User: What surface of this bacterial DUF6429 domain-containing protein does the antibody Fv cover?

Target: MNEIEELTMLLLYLTAWDEEGYFYDENDNLSKGAIKHSWKGYSFDALNSLTDKGYLYYSKNKSKSVSITKEGEELAKHLIEKYLKSENQQ

Starting Fv: VH: QVQLVQSGAEVKKPGASVKVSCKASGYTFTNHRMHWVRQAPGQGLEWIGEFNPQNLSLNYNEKFKSKATMTVDTSTNTAYMELSSLRSEDTAVYYCASPNRYYSRRSVGYWGQGTLVTVSS VL: DIQMTQSPSSLSASVGDRVTITCSASSSIYFTYWYQQKPGKAPKLLIYDTSKLVSGVPSRFSGSGSGTDYTFTISSLQPEDIATYYCQQYSDSPLTFGQGTKVEIK

The two are predicted to dock like this:
């Protein structure tokens, strides 16, 4: 991924909010839990790339926001280390 | 329970074609990518490509782009891979595989049993 | 293409030994995935996202690393761990595997 795609993923994560939704458990059954959502305020090329790579997915019922997958959350945590220093770092 | 069941072993002559099937059950077929991976006898794993049912895109490893053709039939939950112009070097076990998205969509957690394709003169 | 180079290609160790396998990527990746393959069987995913264990995988298996250098460890080798182990990346297309490391018991 290029830096624009990485920074887009990071911004999506940092501005995300939780909504109750459904996700798949170990047995591919639906379970309830918090799902992170973020606004589609970024380039379509970056959002489409992140979606194709499995870091985001689009809800058919929501045209203005995107959901963040667990892979997207883990990538964002990695990108925090890459682009943002810990709160205790100079 | 997720299962990927592949068609049986094939023996082919050089220059022939073969079509391997992979029938999926126990999950929503269109929600999961389907990968194809080969393993020559005594060798490592080589990724052939994937089908993404969400946007109907195909992503081939360039090494296999002229050798392999991946298709799907969503009405029967079956993925297919056709190999053309077979050579003895194409002798391998061919696996279909799909992510277990509980763990990661960037890995493959469900595997078919493999289909041995033997190419001999 | 991102090449994944495993080291060693094979090893022989005693029951109870610590076994370490390395995987080096030709350029930086985000995560690696580790598979176990026993003869005549399909590969089995053991570790995802570099260090997380799949449910039911024994805690003697572990993974770590970042950037280009990744490590897979069996803290106390058991007879049932005889297998070939593969690392994998898909931070960039094409998806690539390491060449494999065959683990045997002396």
């Amino acid at each position: 991924m290029n830096e624009i795609e990485e920074l887009t993923m990071l911004l999506l994560y940092l501005t995300a909010w939780d909504e109750e939704g459904y996700f798949y458990d170990e047995n591919d059954n639906l379970s309830k839990g918090a799902i992170k959502h973020s606004w589609k305020g970024y380039s379509f090329d970056a959002l489409n790339s992140l979606t194709d790579k499995g870091y985001l997915y689009y809800s058919k019922n929501k045209s203005k926001s995107v959901s963040i997958t667990k892979e997207g959350e883990e990538l964002a945590k990695h990108l925090i280390e890459k682009y943002l220093k810990s709160e205790n770092q100079q | 329970q997720v299962q990927l069941v592949q068609s049986g072993a094939e023996v082919k002559k050089p220059g022939a074609s073969v079509k391997v099937s992979c029938k999926a059950s126990g999950y929503t077929f269109t929600n999961h990518r389907m990968h194809w991976v080969r393993q020559a006898p005594g060798q490592g794993l080589e990724w052939i490509g994937e089908f993404n049912p969400q946007n109907l895109s195909l992503n081939y490893n360039e090494k296999f782009k002229s050798k392999a053709t991946m298709t799907v039939d969503t009405s029967t939950n079956t993925a297919y891979m056709e190999l053309s112009s077979l050579r003895s070097e194409d002798t391998a076990v061919y696996y279909c595989a799909s992510p277990n998205r509980y763990y990661s969509r960037r890995s493959v957690g469900y595997w078919g049993q493999g289909t041995l394709v033997t190419v001999s003169s | 293409d991102i090449q994944m180079t495993q080291s060693p290609s094979s090893l022989s160790a005693s029951v109870g030994d610590r076994v370490t396998i390395t995987c080096s990527a030709s350029s930086s990746i985000y995560f690696t995935y580790w598979y176990q393959q026993k003869p005549g069987k399909a590969p089995k995913l053991l570790i995802y996202d570099t260090s997380k264990l799949v449910s039911g995988v024994p805690s003697r298996f572990s993974g770590s690393g970042s950037g280009t250098d990744y490590t897979f460890t069996i803290s106390s080798l058991q007879p049932e761990d005889i297998a070939t182990y593969y690392c994998q990346q898909y931070s960039d297309s094409p998806l690539t595997f390491g060449q494999g490391t065959k683990v045997e018991i002396k």

Expert: It covers a largely acidic surface. The heavy chain meets target Tyr24 to Glu26, Asp52, Lys53 and Thr69 to Glu71, while the light chain lies mainly across helical target residues Glu6, Glu74, Leu75 and His78. Every structure and change in binding here is computed, not measured.

Numbering runs sequentially along each chain. Antibody residues are marked heavy or light, and unmarked ones belong to the target. Each variant is compared with the reference, the best design so far.

User: What happens with heavy N52Y + light Y30F + light F31K?

Expert: It is predicted to bind far more weakly. In the reference, light Tyr30 hydrogen-bonds to Glu6 and rests against Leu75 and His78, light Phe31 covers Glu74 and Leu75, and heavy Asn52 has no stable contact. The variant cannot be placed reliably, so blaming the lost hydroxyl or ring is only an inference.

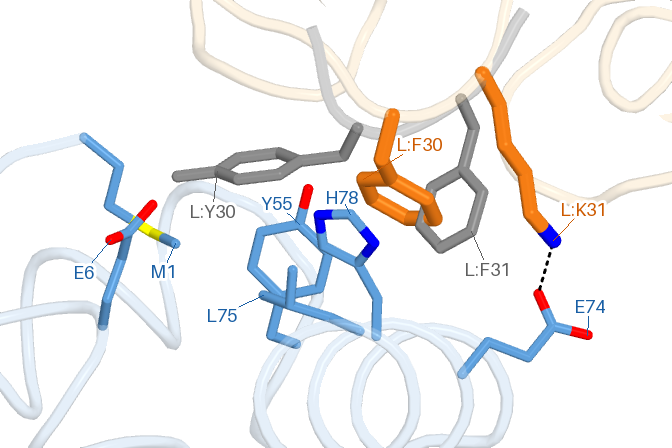
Light Y30F and F31K near target Glu6, Glu74, Leu75 and His78, with old side chains gray, new ones orange and target residues blue. These views use one predicted model apiece and draw its polar contacts as dashes; the description keeps to bonds found in a majority of the models.

User: And heavy P53L + heavy L56F + heavy G109S?

Expert: Predicted binding is about the same. None of these positions touches the target consistently before or after mutation, which probably explains the indifference. The reference stays.

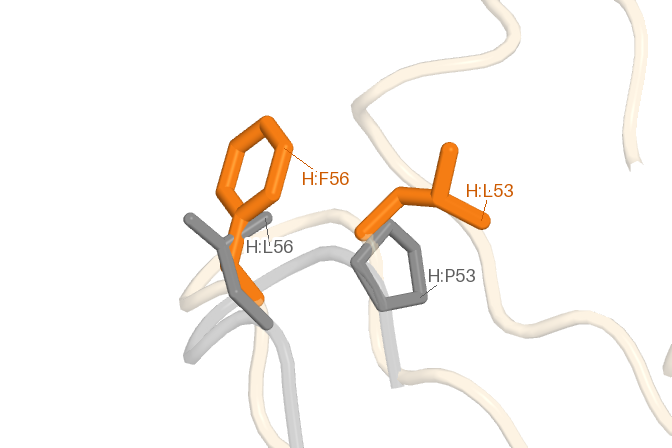
Heavy P53L and L56F, with no target residue near enough to draw.

User: What about heavy Y102Q + light Y30H?

Expert: This variant is predicted to bind worse. Heavy Gln102 still meets Glu26 but lacks the tyrosine's contact with Asp25 and its backbone hydrogen bond to Lys70. Light His30 preserves the old contacts and adds Met1, so the heavy mutation looks the likelier cause, though the two are not separated.

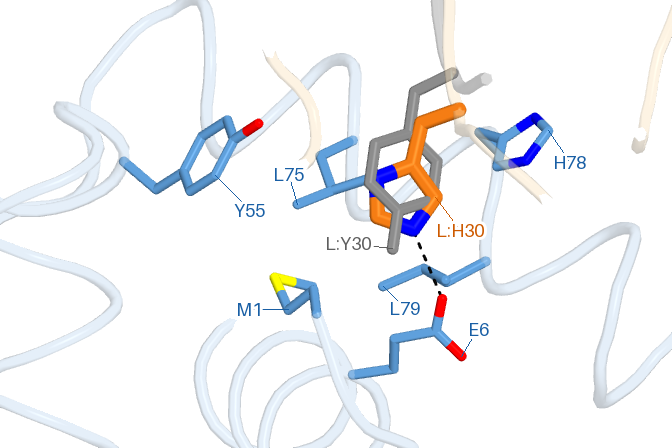
Light Y30H among target Met1, Glu6, Leu75 and His78.

User: How does heavy R33Y + heavy N55F + light Y30Q fare?

Expert: It is predicted to bind far worse. It removes heavy Arg33, which forms a salt bridge and hydrogen bond with Asp52, along with the ring of light Tyr30. Heavy Asn55 only grazes Asp52 beforehand. Losing both a charge pair and aromatic packing could be costly, but the new arrangement is uncertain.

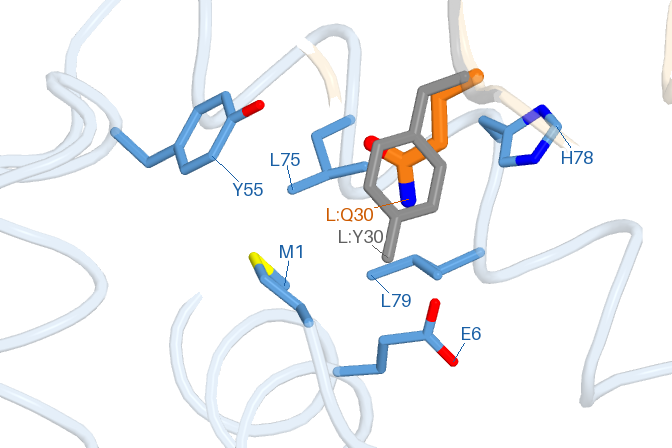
Light Y30Q, overlaid on the earlier design's pose, near target Glu6, Leu75 and His78.

User: And heavy N55Y + heavy N100Y + light K52R?

Expert: Much weaker binding is predicted. In the reference, heavy Asn55 and heavy Asn100 make little or no contact, while light Lys52 pairs with Glu74. Arginine retains that positive charge, and no dependable complex emerges, so the contacts do not explain the drop.

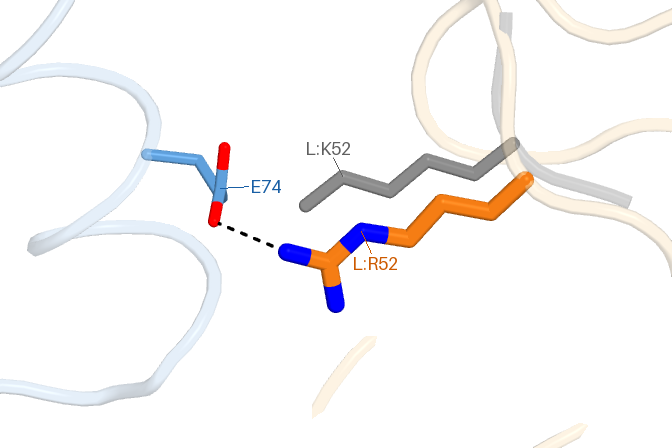
Light K52R beside target Glu74.

User: What does heavy R101T + light Y30K do?

Expert: The pair is predicted to bind far more weakly. Heavy Arg101 lies against Tyr24, which a short threonine may not reach. Lysine could in principle pair with Glu6, but lacks the flat face that light Tyr30 offers Leu75 and His78. The variant's own contacts are unresolved.

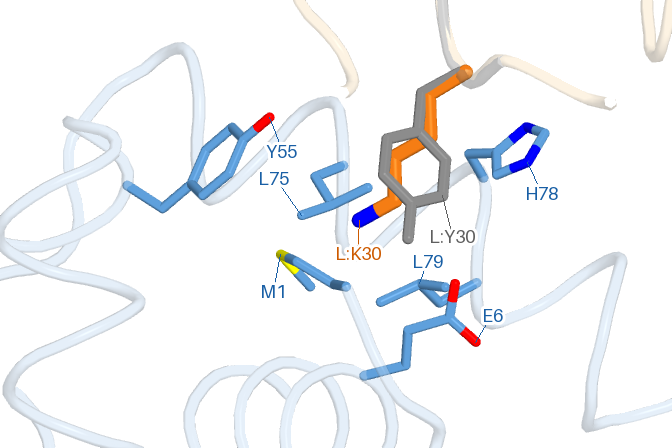
Light Y30K, overlaid on the earlier design's pose, near target Glu6, Leu75 and His78.

User: How about heavy N31R + heavy R33M + light F31L?

Expert: It is predicted to bind much worse. The original residues supply a hydrogen bond to Tyr24, a salt bridge to Asp52 and packing over Glu74 and Leu75, respectively. Neutral methionine cannot replace that bridge, but without a trustworthy structure no single mutation can be blamed.

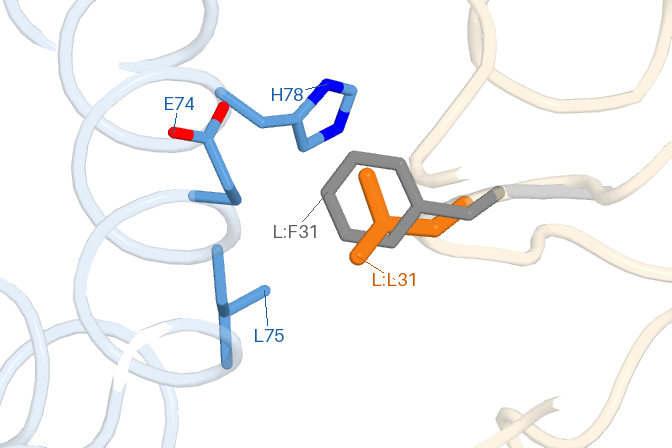
Light F31L near target Glu74, Leu75 and His78.

User: And heavy H32Y + light Y30R + light F31Y?

Expert: The prediction is far weaker binding, with no settled placement. Heavy His32 only brushes Asp28, whereas both light-chain rings sit against Leu75. Disturbing that aromatic pair is a plausible cause.

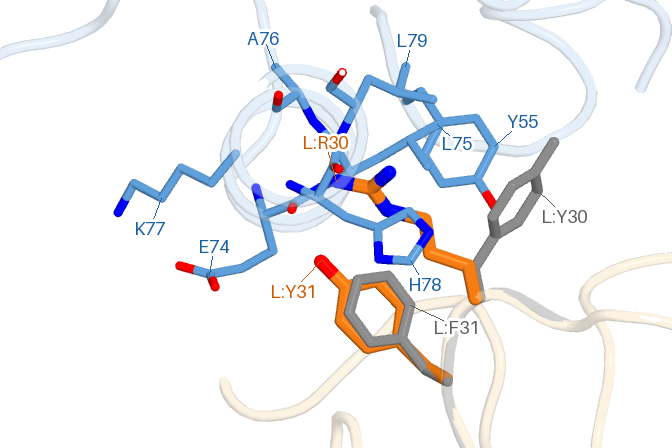
Light Y30R and F31Y, overlaid on the earlier design's pose, near target Glu74, Leu75 and His78.

User: What comes of heavy N100K + heavy Y102A + light F31Y?

Expert: This too is predicted to bind far worse. Heavy Asn100 has no lasting contact to lose, but heavy Ala102 lacks the ring that meets Asp25 and Glu26, and light Tyr31 adds a polar hydroxyl to a ring lying against Leu75. Either might hurt, though the variant's geometry is unclear.

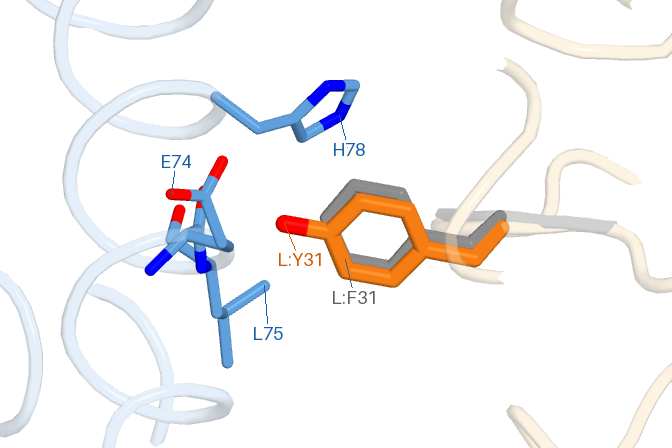
Light F31Y, overlaid on the earlier design's pose, near target Glu74, Leu75 and His78.

User: What about heavy N31E + heavy N55M + light S55T?

Expert: It is predicted to bind better and becomes the reference. Heavy Met55 stretches along Asn48, Thr51 and Asp52, where asparagine hardly reaches. Heavy Glu31 keeps the hydrogen bond to Tyr24, and light Thr55 keeps the one to Glu26 while adding packing. Heavy Arg106 also gains contact with target Tyr55. The benefit probably comes from covering more surface without sacrificing those bonds.

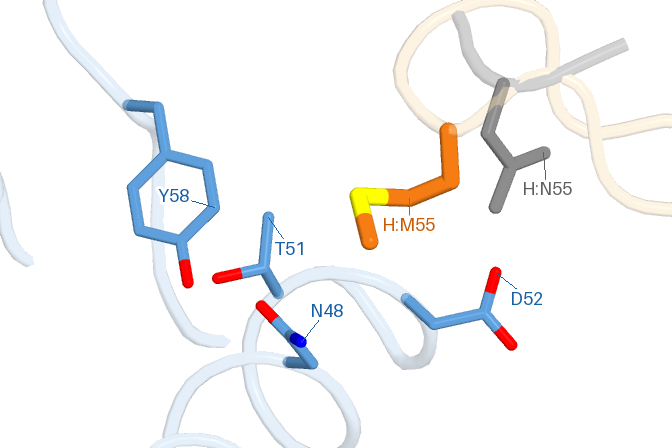
Heavy N55M beside target Asn48, Thr51 and Asp52.

User: And heavy R101W + light Y30F + light T55H?

Expert: That variant is predicted to bind far more weakly. It gives up the charge of heavy Arg101, now paired with Asp28, and the hydroxyls of light Tyr30 and light Thr55, residues that hydrogen-bond to Glu6 and Glu26. These polar losses may matter, but the modelled complex is too uncertain to tell.

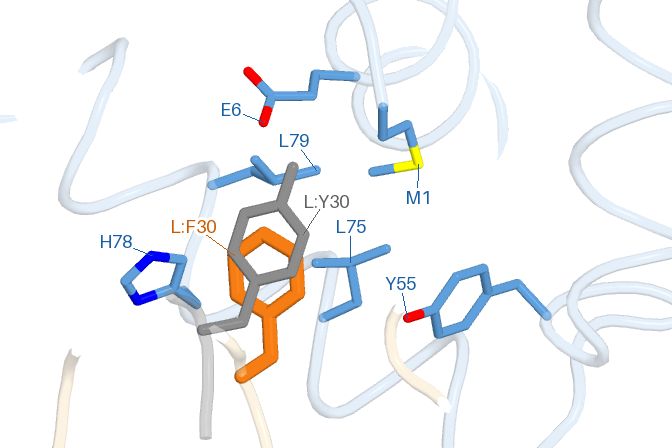
Light Y30F near target Glu6, Leu75 and His78.

User: How does heavy M55K + light F31K + light K52R compare?

Expert: It is predicted to bind much worse. Lysines replace heavy Met55 and light Phe31, both nonpolar groups lying against helices, and the partner of Glu74 changes shape. No reliable structure results, but added positive charge seems a poor substitute for packing, even on an acidic surface.

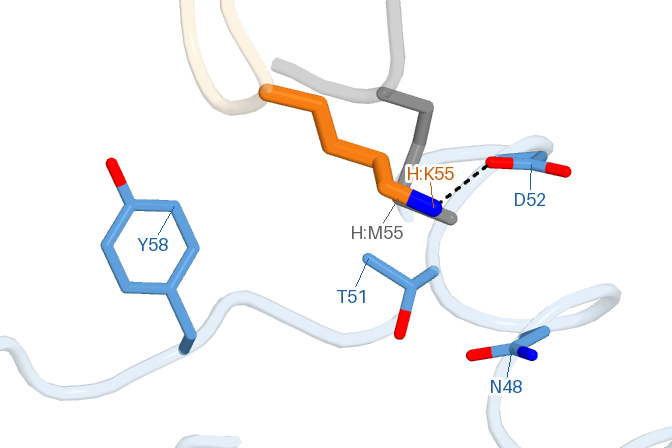
Heavy M55K beside target Asn48, Thr51 and Asp52.

User: What happens with heavy S57K + heavy R105V?

Expert: It is predicted to bind more tightly, and both mutations carry forward. Heavy Lys57 turns serine's hydrogen bond with Asp52 into a salt bridge with packing. Heavy Val105 loses arginine's salt bridge to Glu71 but keeps the backbone hydrogen bond and touches Gly54. Nearby, heavy Asn59 bonds to Asp52, heavy Ser104 bonds to Glu71, and heavy Arg106 trades packing against target Tyr55 for Glu71. Together these gains seem to outweigh the lost bridge.

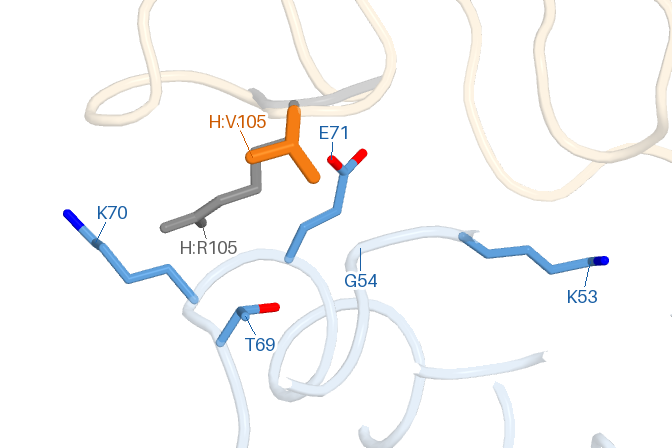
Heavy R105V near target Gly54, Thr69 and Glu71.

User: And heavy N52I + heavy R101M + light D49V?

Expert: Predicted binding is essentially unchanged, so the reference stays. Light Val49 removes a negative charge near Glu71 and contacts Glu71 and Glu74. Heavy Met101 still leans on Tyr24, while heavy Ile52 exchanges a hydrogen bond to Asp52 for packing. Relieved repulsion and lost bonding may cancel.

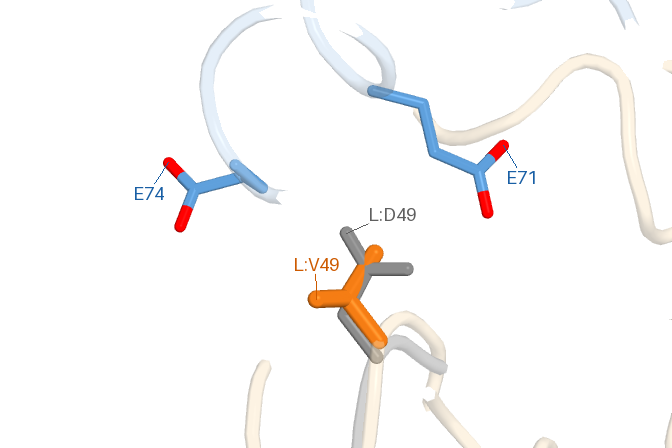
Light D49V beside target Glu71 and Glu74.

User: What about heavy H32R + heavy N100R + heavy R101F?

Expert: This is predicted to bind better and is the new reference. From previously unengaged positions, heavy Arg32 forms a salt bridge with Asp28, and heavy Arg100 skims Glu26 and Asp28. Heavy Phe101 meets Glu26 instead of Tyr24, and heavy Tyr102 shifts from Asp25 and Glu26 to Tyr24. Heavy Tyr103 reaches Tyr57, and heavy Arg106 hydrogen-bonds to target Tyr55. Both charge matching and the rearranged CDR-H3 contacts may contribute.

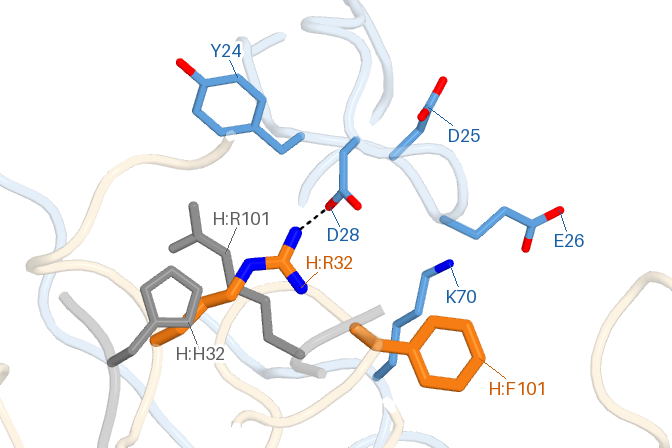
Heavy R101F and H32R near target Tyr24, Glu26 and Asp28.

User: How does heavy T28I + heavy S104L + light L95Y fare?

Expert: It is predicted to bind more tightly, and all three mutations are kept. Where serine only rests against Glu71, heavy Leu104 covers Gly54 and Thr69 and bonds to Glu71 through its backbone. Heavy Phe101 gains Tyr24 and a backbone bond to Asp28, although heavy Tyr102 and heavy Tyr103 leave Tyr24 and Tyr57. The other two mutated sites make no consistent contact, so the leucine is the likeliest contributor, though it is not tested alone.

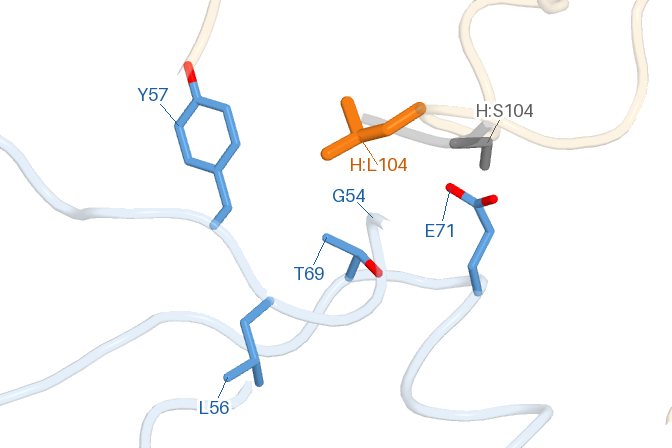
Heavy S104L near target Gly54, Thr69 and Glu71.

User: And heavy F101R + heavy L104S + heavy R106Y?

Expert: It is predicted to bind worse and is not kept. Heavy Arg101 gains salt bridges to Glu26 and Glu71 but loses phenylalanine's hold on Tyr24 and Asp28. Heavy Ser104 hydrogen-bonds to Glu71 but leaves Gly54 and Thr69. Heavy Tyr106 retains the bonds to target Lys53 and Tyr55, yet loses the salt bridge and backbone bond to Glu71. The new charge pairs apparently fail to repay these losses.

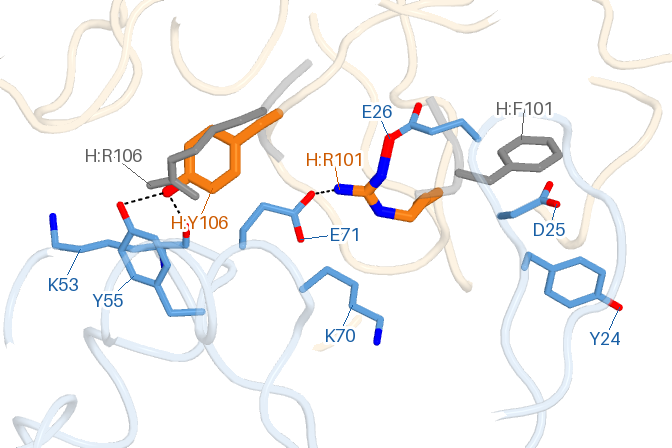
Heavy R106Y and F101R near target Tyr24, Glu26, Lys53, Tyr55 and Glu71.

User: Which design is best overall?

Expert: The one combining heavy T28I + N31E + H32R + N55M + S57K + N100R + R101F + S104L + R105V with light S55T + L95Y. It is predicted to bind far better than the start, with a confidently modelled interface.

Final Fv: VH: QVQLVQSGAEVKKPGASVKVSCKASGYIFTERRMHWVRQAPGQGLEWIGEFNPQMLKLNYNEKFKSKATMTVDTSTNTAYMELSSLRSEDTAVYYCASPRFYYLVRSVGYWGQGTLVTVSS VL: DIQMTQSPSSLSASVGDRVTITCSASSSIYFTYWYQQKPGKAPKLLIYDTSKLVTGVPSRFSGSGSGTDYTFTISSLQPEDIATYYCQQYSDSPYTFGQGTKVEIK

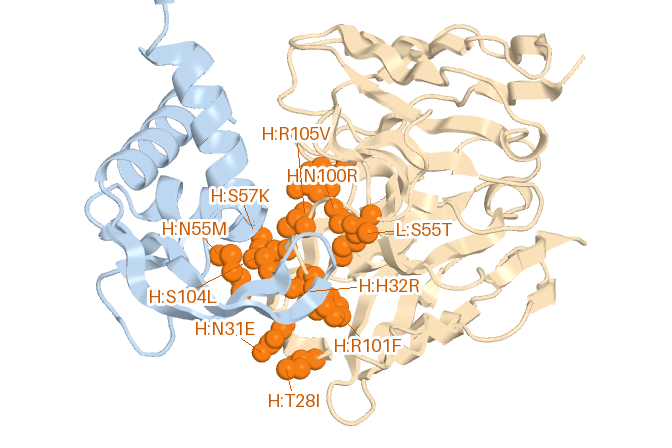
The final complex, with the target pale blue, the binder pale orange and side chains that differ from the start as orange spheres.

User: What does this target want from a binder?

Expert: The predictions favor a CDR-H3 that combines packing with backbone hydrogen bonds. Aromatic heavy Phe101 and Tyr102 cover the target's Tyr24 to Asp28 stretch, aliphatic heavy Leu104 covers Gly54 and Thr69, and the backbone of heavy 104 to 106 holds Glu71, which also pairs with heavy Arg106.

Around Asp52, they favor positive side chains at heavy 33 and 57 beside a flexible, nonpolar heavy Met55. Arginines at heavy 32 and 100 appear to suit the acidic region around Asp28. On the light chain, they favor tyrosine at 30, phenylalanine at 31, lysine at 52 and a small hydroxyl-bearing residue at 55.

They argue against replacing those light-chain rings, heavy Arg33 or heavy Tyr102, and against trading packed side chains for charge merely because the target is acidic. Since every variant combines mutations, these preferences for individual positions remain inferences.